A helical minibinder against a Bifidobacterium DUF2116 protein

A phenylalanine projects from a helical stretch of the target, a DUF2116 family Zn-ribbon domain-containing protein from Bifidobacterium. Leucines, alanines and a tyrosine extend the nonpolar surface around its ring, and polar and charged side chains lie along the margins.

The target sequence is: MAVHRIDGICRHCGKHTQVWEDGYCSGKCRRGAWRAGDRIIAGVCEVCGRPVCKPRRGPVPRYCSRRCQQRRYREKRNVREAGRQRAGMEHLQRLKKETEDLRTRIRACKEHERILGEQADRLKQTFRDNADLLLRLAETSDRDLIDDAPKGGYIDELRKEETTWQ

The starting binder, 85 residues long, is: MDKEEIKELIKESLNKIQEFLDQDDFNGVLDYMISVADELSDEMYEALIDIIEKNIDSKNPGELLDLSMRETFKYFKNILKELNK

Predicted structure:
Amino acid sequence: MAVHRIDGICRHCGKHTQVWEDGYCSGKCRRGAWRAGDRIIAGVCEVCGRPVCKPRRGPVPRYCSRRCQQRRYREKRNVREAGRQRAGMEHLQRLKKETEDLRTRIRACKEHERILGEQADRLKQTFRDNADLLLRLAETSDRDLIDDAPKGGYIDELRKEETTWQ
Amino acid sequence: MDKEEIKELIKESLNKIQEFLDQDDFNGVLDYMISVADELSDEMYEALIDIIEKNIDSKNPGELLDLSMRETFKYFKNILKELNK
């Protein structure tokens, strides 16, 4: 009998368990290794962690089985698909913010246009009212024309400055 | 220029300004008023340029035109009153 088993990894099944001095957890695993033609463990499966045996030729396989290989392929595909969905959502959020920013700018421009339009209309009316008085003044020297000037117009302000014009 | 030529220039100027305003051509109004001021007097020209230079960066176009128009009307009125004495 082997004297003691120690905590270790079985050379055949790869389980973390109690193993004999030869590195097998049981005689079944020792015999299984012999029947398998001295399978040499050279790494671990990247998916399940089970031992991967060295082949006669070529590199050590990354996976213990086709099942684990297909699982890794599906997992990589699912990660890429989730990444594309997240990027799509982020793009939509960015467009939404840009659209709202543009709407705010359009509102501000329309308000500026309204204000400028009111100023333009008032300026045109002020010009018409005061231009008629100037045209009549060009034809006559009637002082009473100035007294008829619209309040806050161009002629009204000239009355104050006229006293200092000389 | 004689008195009649000055009066006719002012009358023509008011009609031309009305035409520019009817087309919403505010820059046309400013350019035309500058040209008229240059024909009428150096003092009027310099006063108008001074207003434009001091306000072009701080006032919107409507405000700038309003200030310029007030100065123009001030000179037109005073010139016409002097000619009608």

The structures and outcomes described here are all computed, and none rests on a measurement of binding. Every residue numbered above 100 belongs to the target, and the others named belong to the binder.

The target's phenylalanine is F127. At the start it meets L14, I17, Q18 and L21 from binder helix 1, and M69 and F73 from helix 4. Each mutant is made from, and compared with, the best design so far, called the incumbent.

The Q18I mutant, in helix 1, is inferior by the score. Isoleucine lies against target F127 just as glutamine does, and new contacts appear elsewhere, including a salt bridge from binder D22 to target R128. These contacts do not account for the decline.

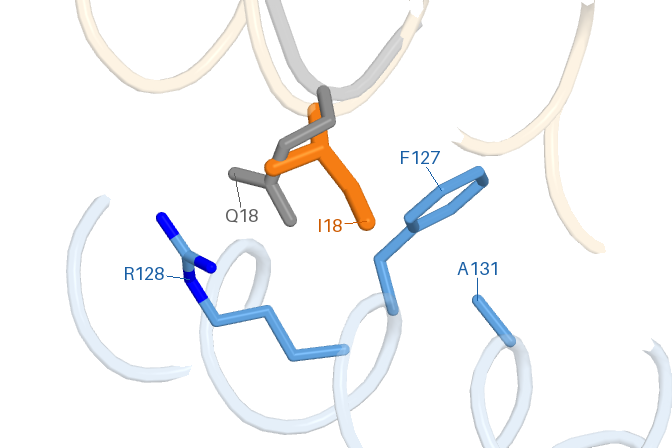
Q18I beside target F127, R128 and A131, with the old side chain in gray, the new one in orange and target residues in blue. Throughout, dashed lines are the polar contacts of just the one model drawn; the discussion ignores those that don't recur across predictions.

K81L, in helix 4, is predicted to stabilize the complex. The lysine forms a salt bridge with target E162, whereas leucine settles against L137 and R143 and makes a backbone hydrogen bond to R143. Covering nonpolar surface is probably worth more here than an ion pair that competes with water. This mutant becomes the incumbent.

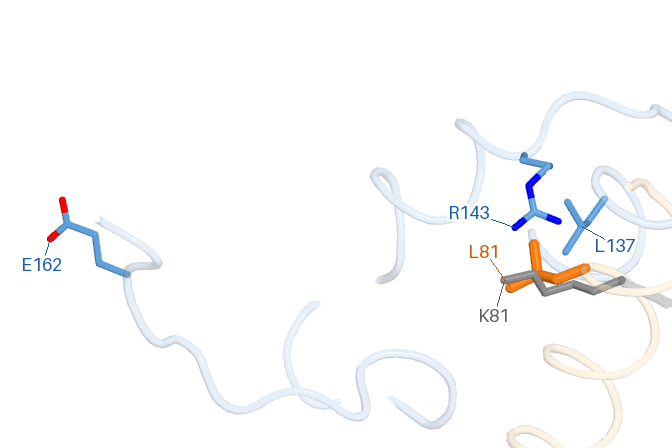
K81L with target L137, R143 and E162.

D24N, in the loop after helix 1, leaves the modelled interaction about as strong as before. A salt bridge to target K124 becomes a hydrogen bond to the same lysine, suggesting that a neutral polar partner is adequate. The incumbent keeps its aspartate.

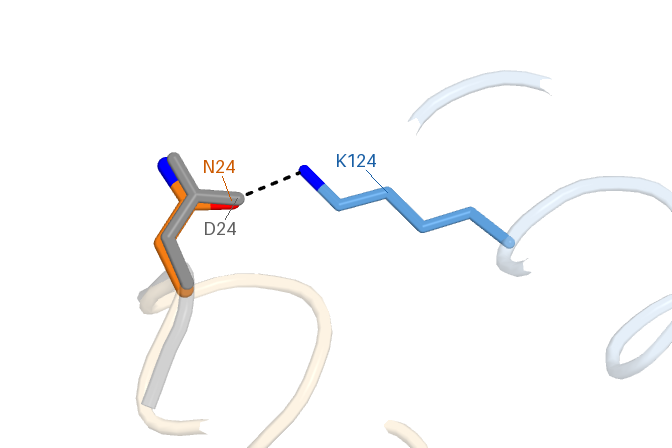
D24N with target K124.

With K77Y, in helix 4, the modelled interaction gets much weaker. Lysine rests against target I146 and I155. Tyrosine retains both and also reaches L134 and L158, but binder L81 loses contact with target L137. The rigid ring may disturb neighboring packing that a flexible chain leaves intact.

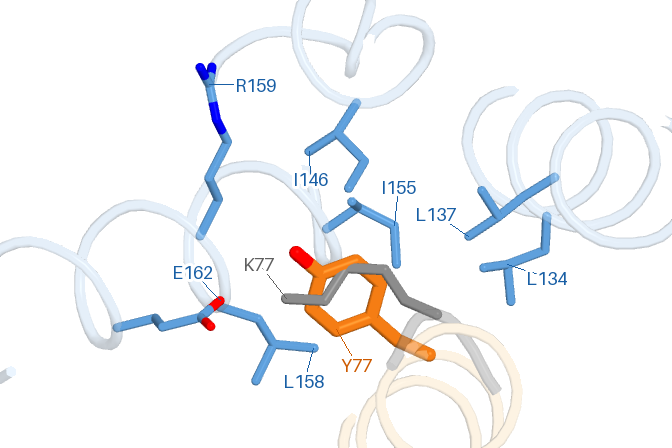
K77Y among target L134, L137, I146, I155 and L158.

I17H, in helix 1, is computed to be unfavorable. Both side chains touch target F127, but the more polar imidazole may pay a higher price for shedding water beside that ring.

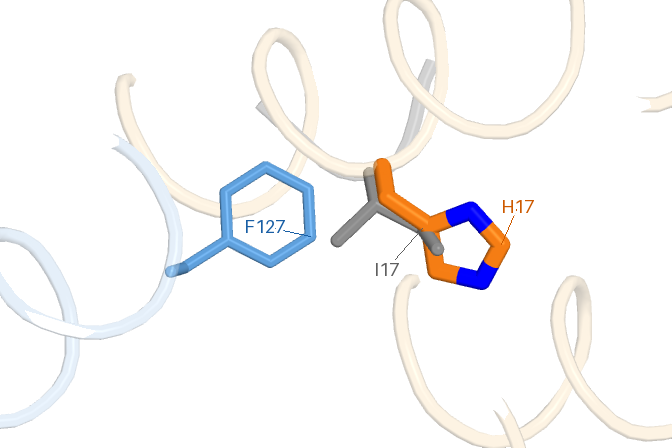
I17H with target F127.

I17L, at the same position, is inferior by the score. Contact with target F127 persists, so the contacts offer no explanation. Since leucine is also nonpolar, polarity cannot explain both results at this position, and the β-branched shape of isoleucine may simply fit better.

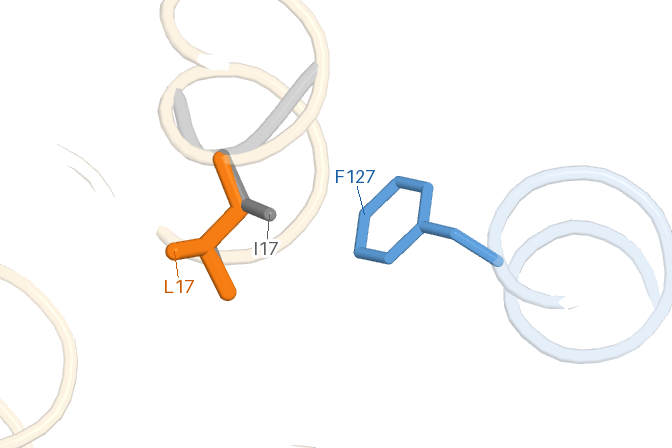
I17L with target F127.

F73Q, in helix 4, is predicted to destabilize the complex severely. The binder's phenylalanine nests among target F127, N130, A131, L134 and Y154. The mutant cannot be placed reliably on the target, so its contacts are unknown, though removing a large ring from this mostly nonpolar hollow is a likely cause.

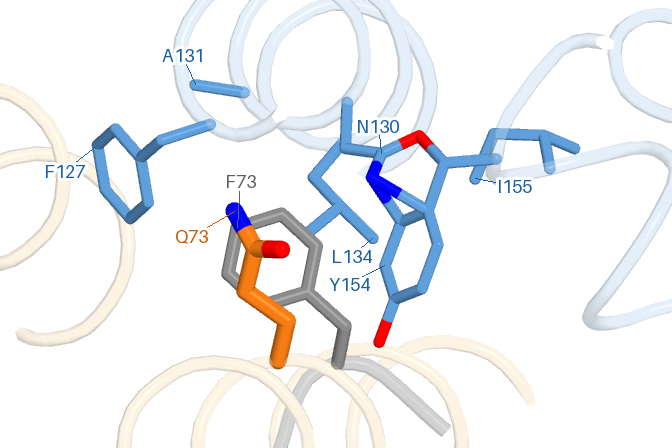
F73Q among target F127, N130, A131, L134, Y154 and I155.

The R70M mutant, in helix 4, is about level with the incumbent by the score. Arginine leans on target Y154 and hydrogen bonds to the backbone of G153. Methionine gives up that bond but lies along Y154, E157 and L158. The exchange appears roughly even, and arginine stays.

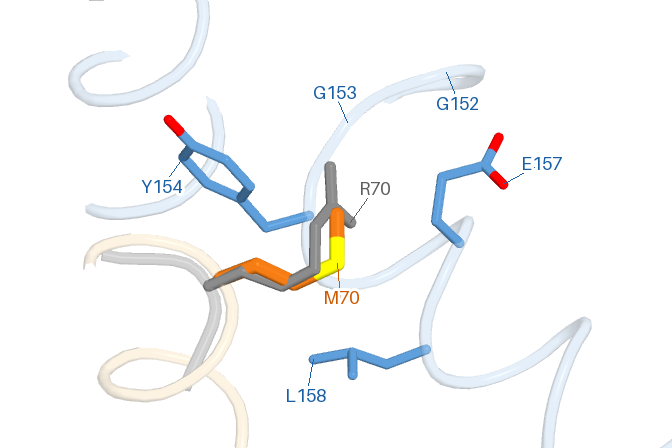
R70M with target G153, Y154, E157 and L158.

L81A makes the modelled interaction weaker. Where leucine engages target L137 and R143, alanine only grazes R143, and the backbone hydrogen bond is gone. A methyl group seems too short to reach across from helix 4.

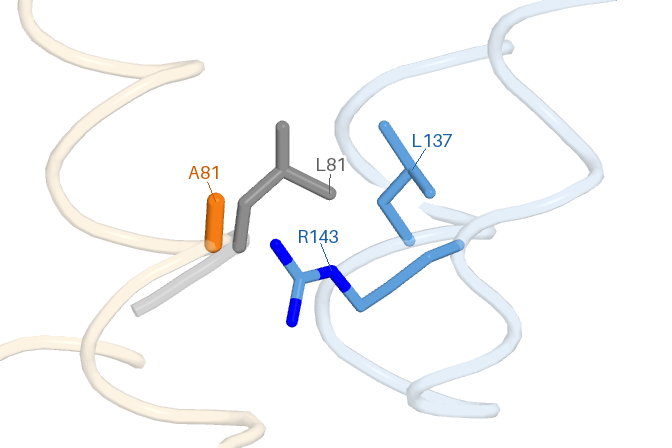
L81A with target L137 and R143.

G62I, near the start of helix 4, is computed to be favorable. Glycine scarcely reaches target L123, while isoleucine fits against Q119 and A120. Binder L21, N60 and D66 also gain packing against target K124, L116 and L123, respectively. The added side chain plausibly fills vacant space and helps seat this end of the binder. G62I joins K81L in the incumbent.

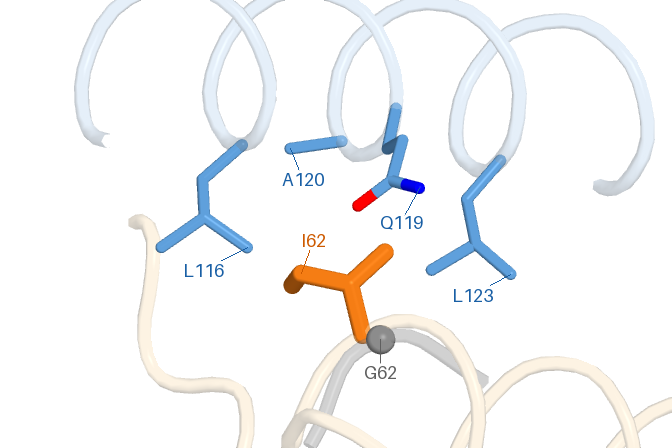
G62I with target L116, Q119, A120 and L123.

The N84L mutant, at the other end of helix 4, is far inferior by the score. Asparagine hydrogen bonds to target S141 and the backbone of L137 while resting against S141 and R143. Leucine merely brushes L137. The binder shifts, and other contacts break, including a hydrogen bond from its K7 to target S141. The amide probably holds this end in register through bonds that a hydrocarbon side chain cannot make.

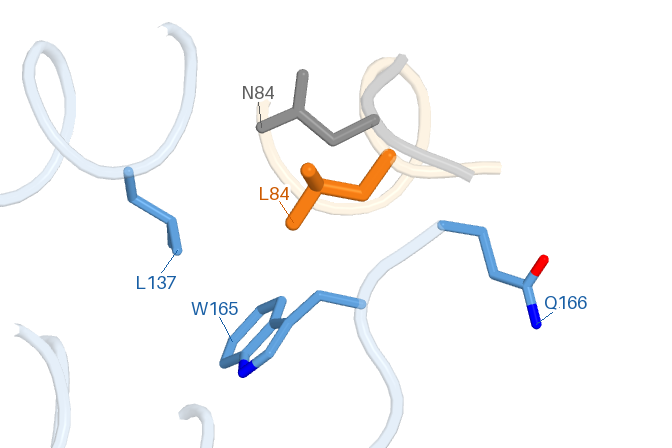
N84L with target L137, W165 and Q166, the old binder superimposed on the new pose.

L81A, now made with I62 present, is predicted to destabilize the complex. Leucine's contacts with target L137 and R143 disappear, and alanine finds no lasting partner. Binder L80 also parts from target L134 and L137, and N84 loses its bond to the L137 backbone. This suggests that L81 helps keep its neighbors in place.

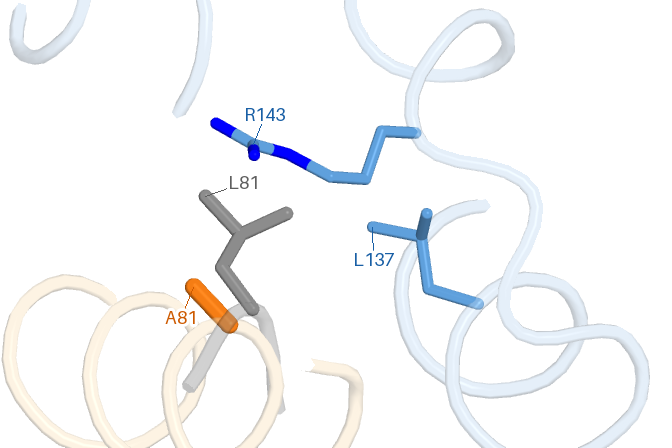
L81A beside target L137 and R143.

L21F, in helix 1, is computed to be roughly neutral. The ring keeps leucine's contacts with target K124 and F127 and adds L123. Elsewhere, binder I62 gains target L123 while N60 stops packing against L116. The extra bulk brings no evident net benefit, and leucine remains.

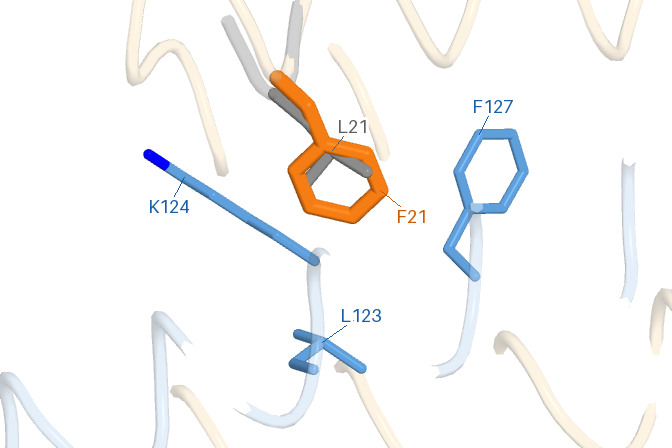
L21F with target L123, K124 and F127.

When F73Q is made in the incumbent carrying I62, the modelled interaction gets far weaker. Glutamine touches target F127 and L134 and hydrogen bonds to N130, but lacks the ring's contacts with A131, Y154 and I155. Binder K7, N60 and R70 lose contacts too. A hydrogen bond apparently cannot repay the loss of a well-filled hollow.

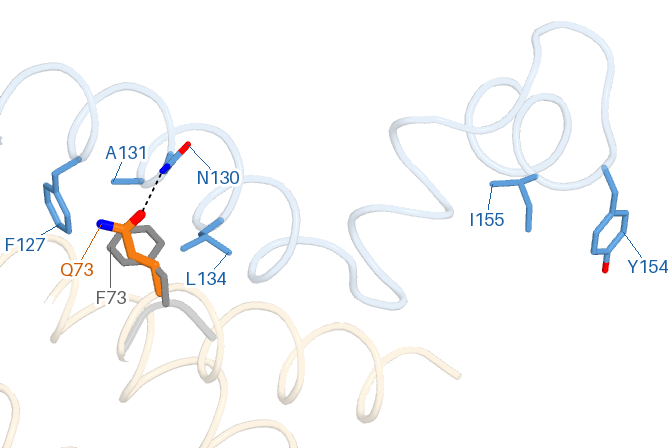
F73Q beside target F127, N130, A131, L134, Y154 and I155.

E63Q, in helix 4, makes little difference by the score. Glutamate only skims target Q119, and glutamine has no persistent partner, so the charge probably matters little. Binder F26 loses contact with target A120 at no apparent cost. The edit is not kept.

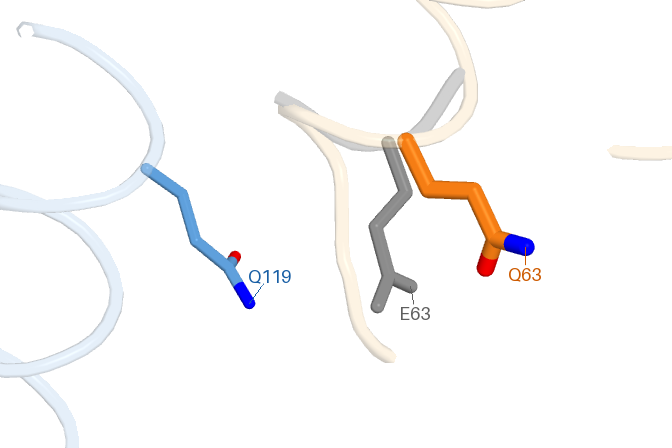
E63Q with target Q119.

The best design overall is G62I+K81L. It is far superior to the starting binder by the score, and its interface is predicted with confidence.

Its sequence is: MDKEEIKELIKESLNKIQEFLDQDDFNGVLDYMISVADELSDEMYEALIDIIEKNIDSKNPIELLDLSMRETFKYFKNILLELNK

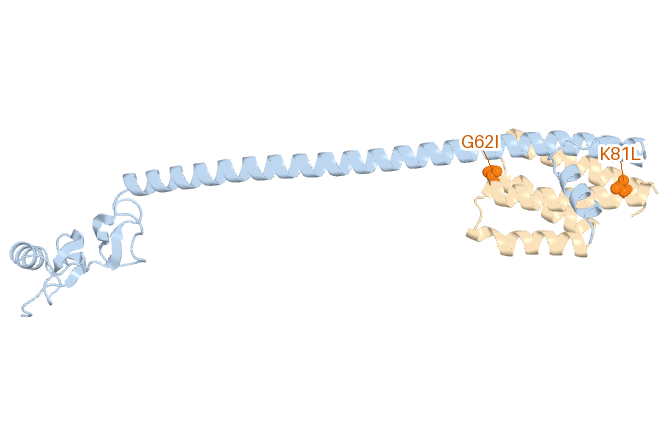
The final complex, with the target in pale blue, the binder in pale orange and the side chains of G62I+K81L as orange spheres.

The predictions favor a binder with a closely fitted nonpolar center around target F127. Binder position 73 calls for a large nonpolar side chain such as phenylalanine, reaching F127, L134 and Y154. Helix 1 flanks the same target ring, with isoleucine preferred to leucine or histidine at 17, and glutamine to isoleucine at 18. Along helix 4, the models favor isoleucine at 62 against target Q119 and A120, leucine at 81 against L137 and R143, and asparagine at 84 to hydrogen bond with S141 and the L137 backbone.

Binder positions 21, 24, 63 and 70 tolerate the substitutions tried, without clear gain. The predictions argue against glutamine at 73, trimming 81 to alanine, putting tyrosine in place of the flexible lysine at 77, and exchanging the amide at 84 for leucine. Added hydrophobic bulk is expected to help where it meets available target surface and preserves the packing and hydrogen bonds around it.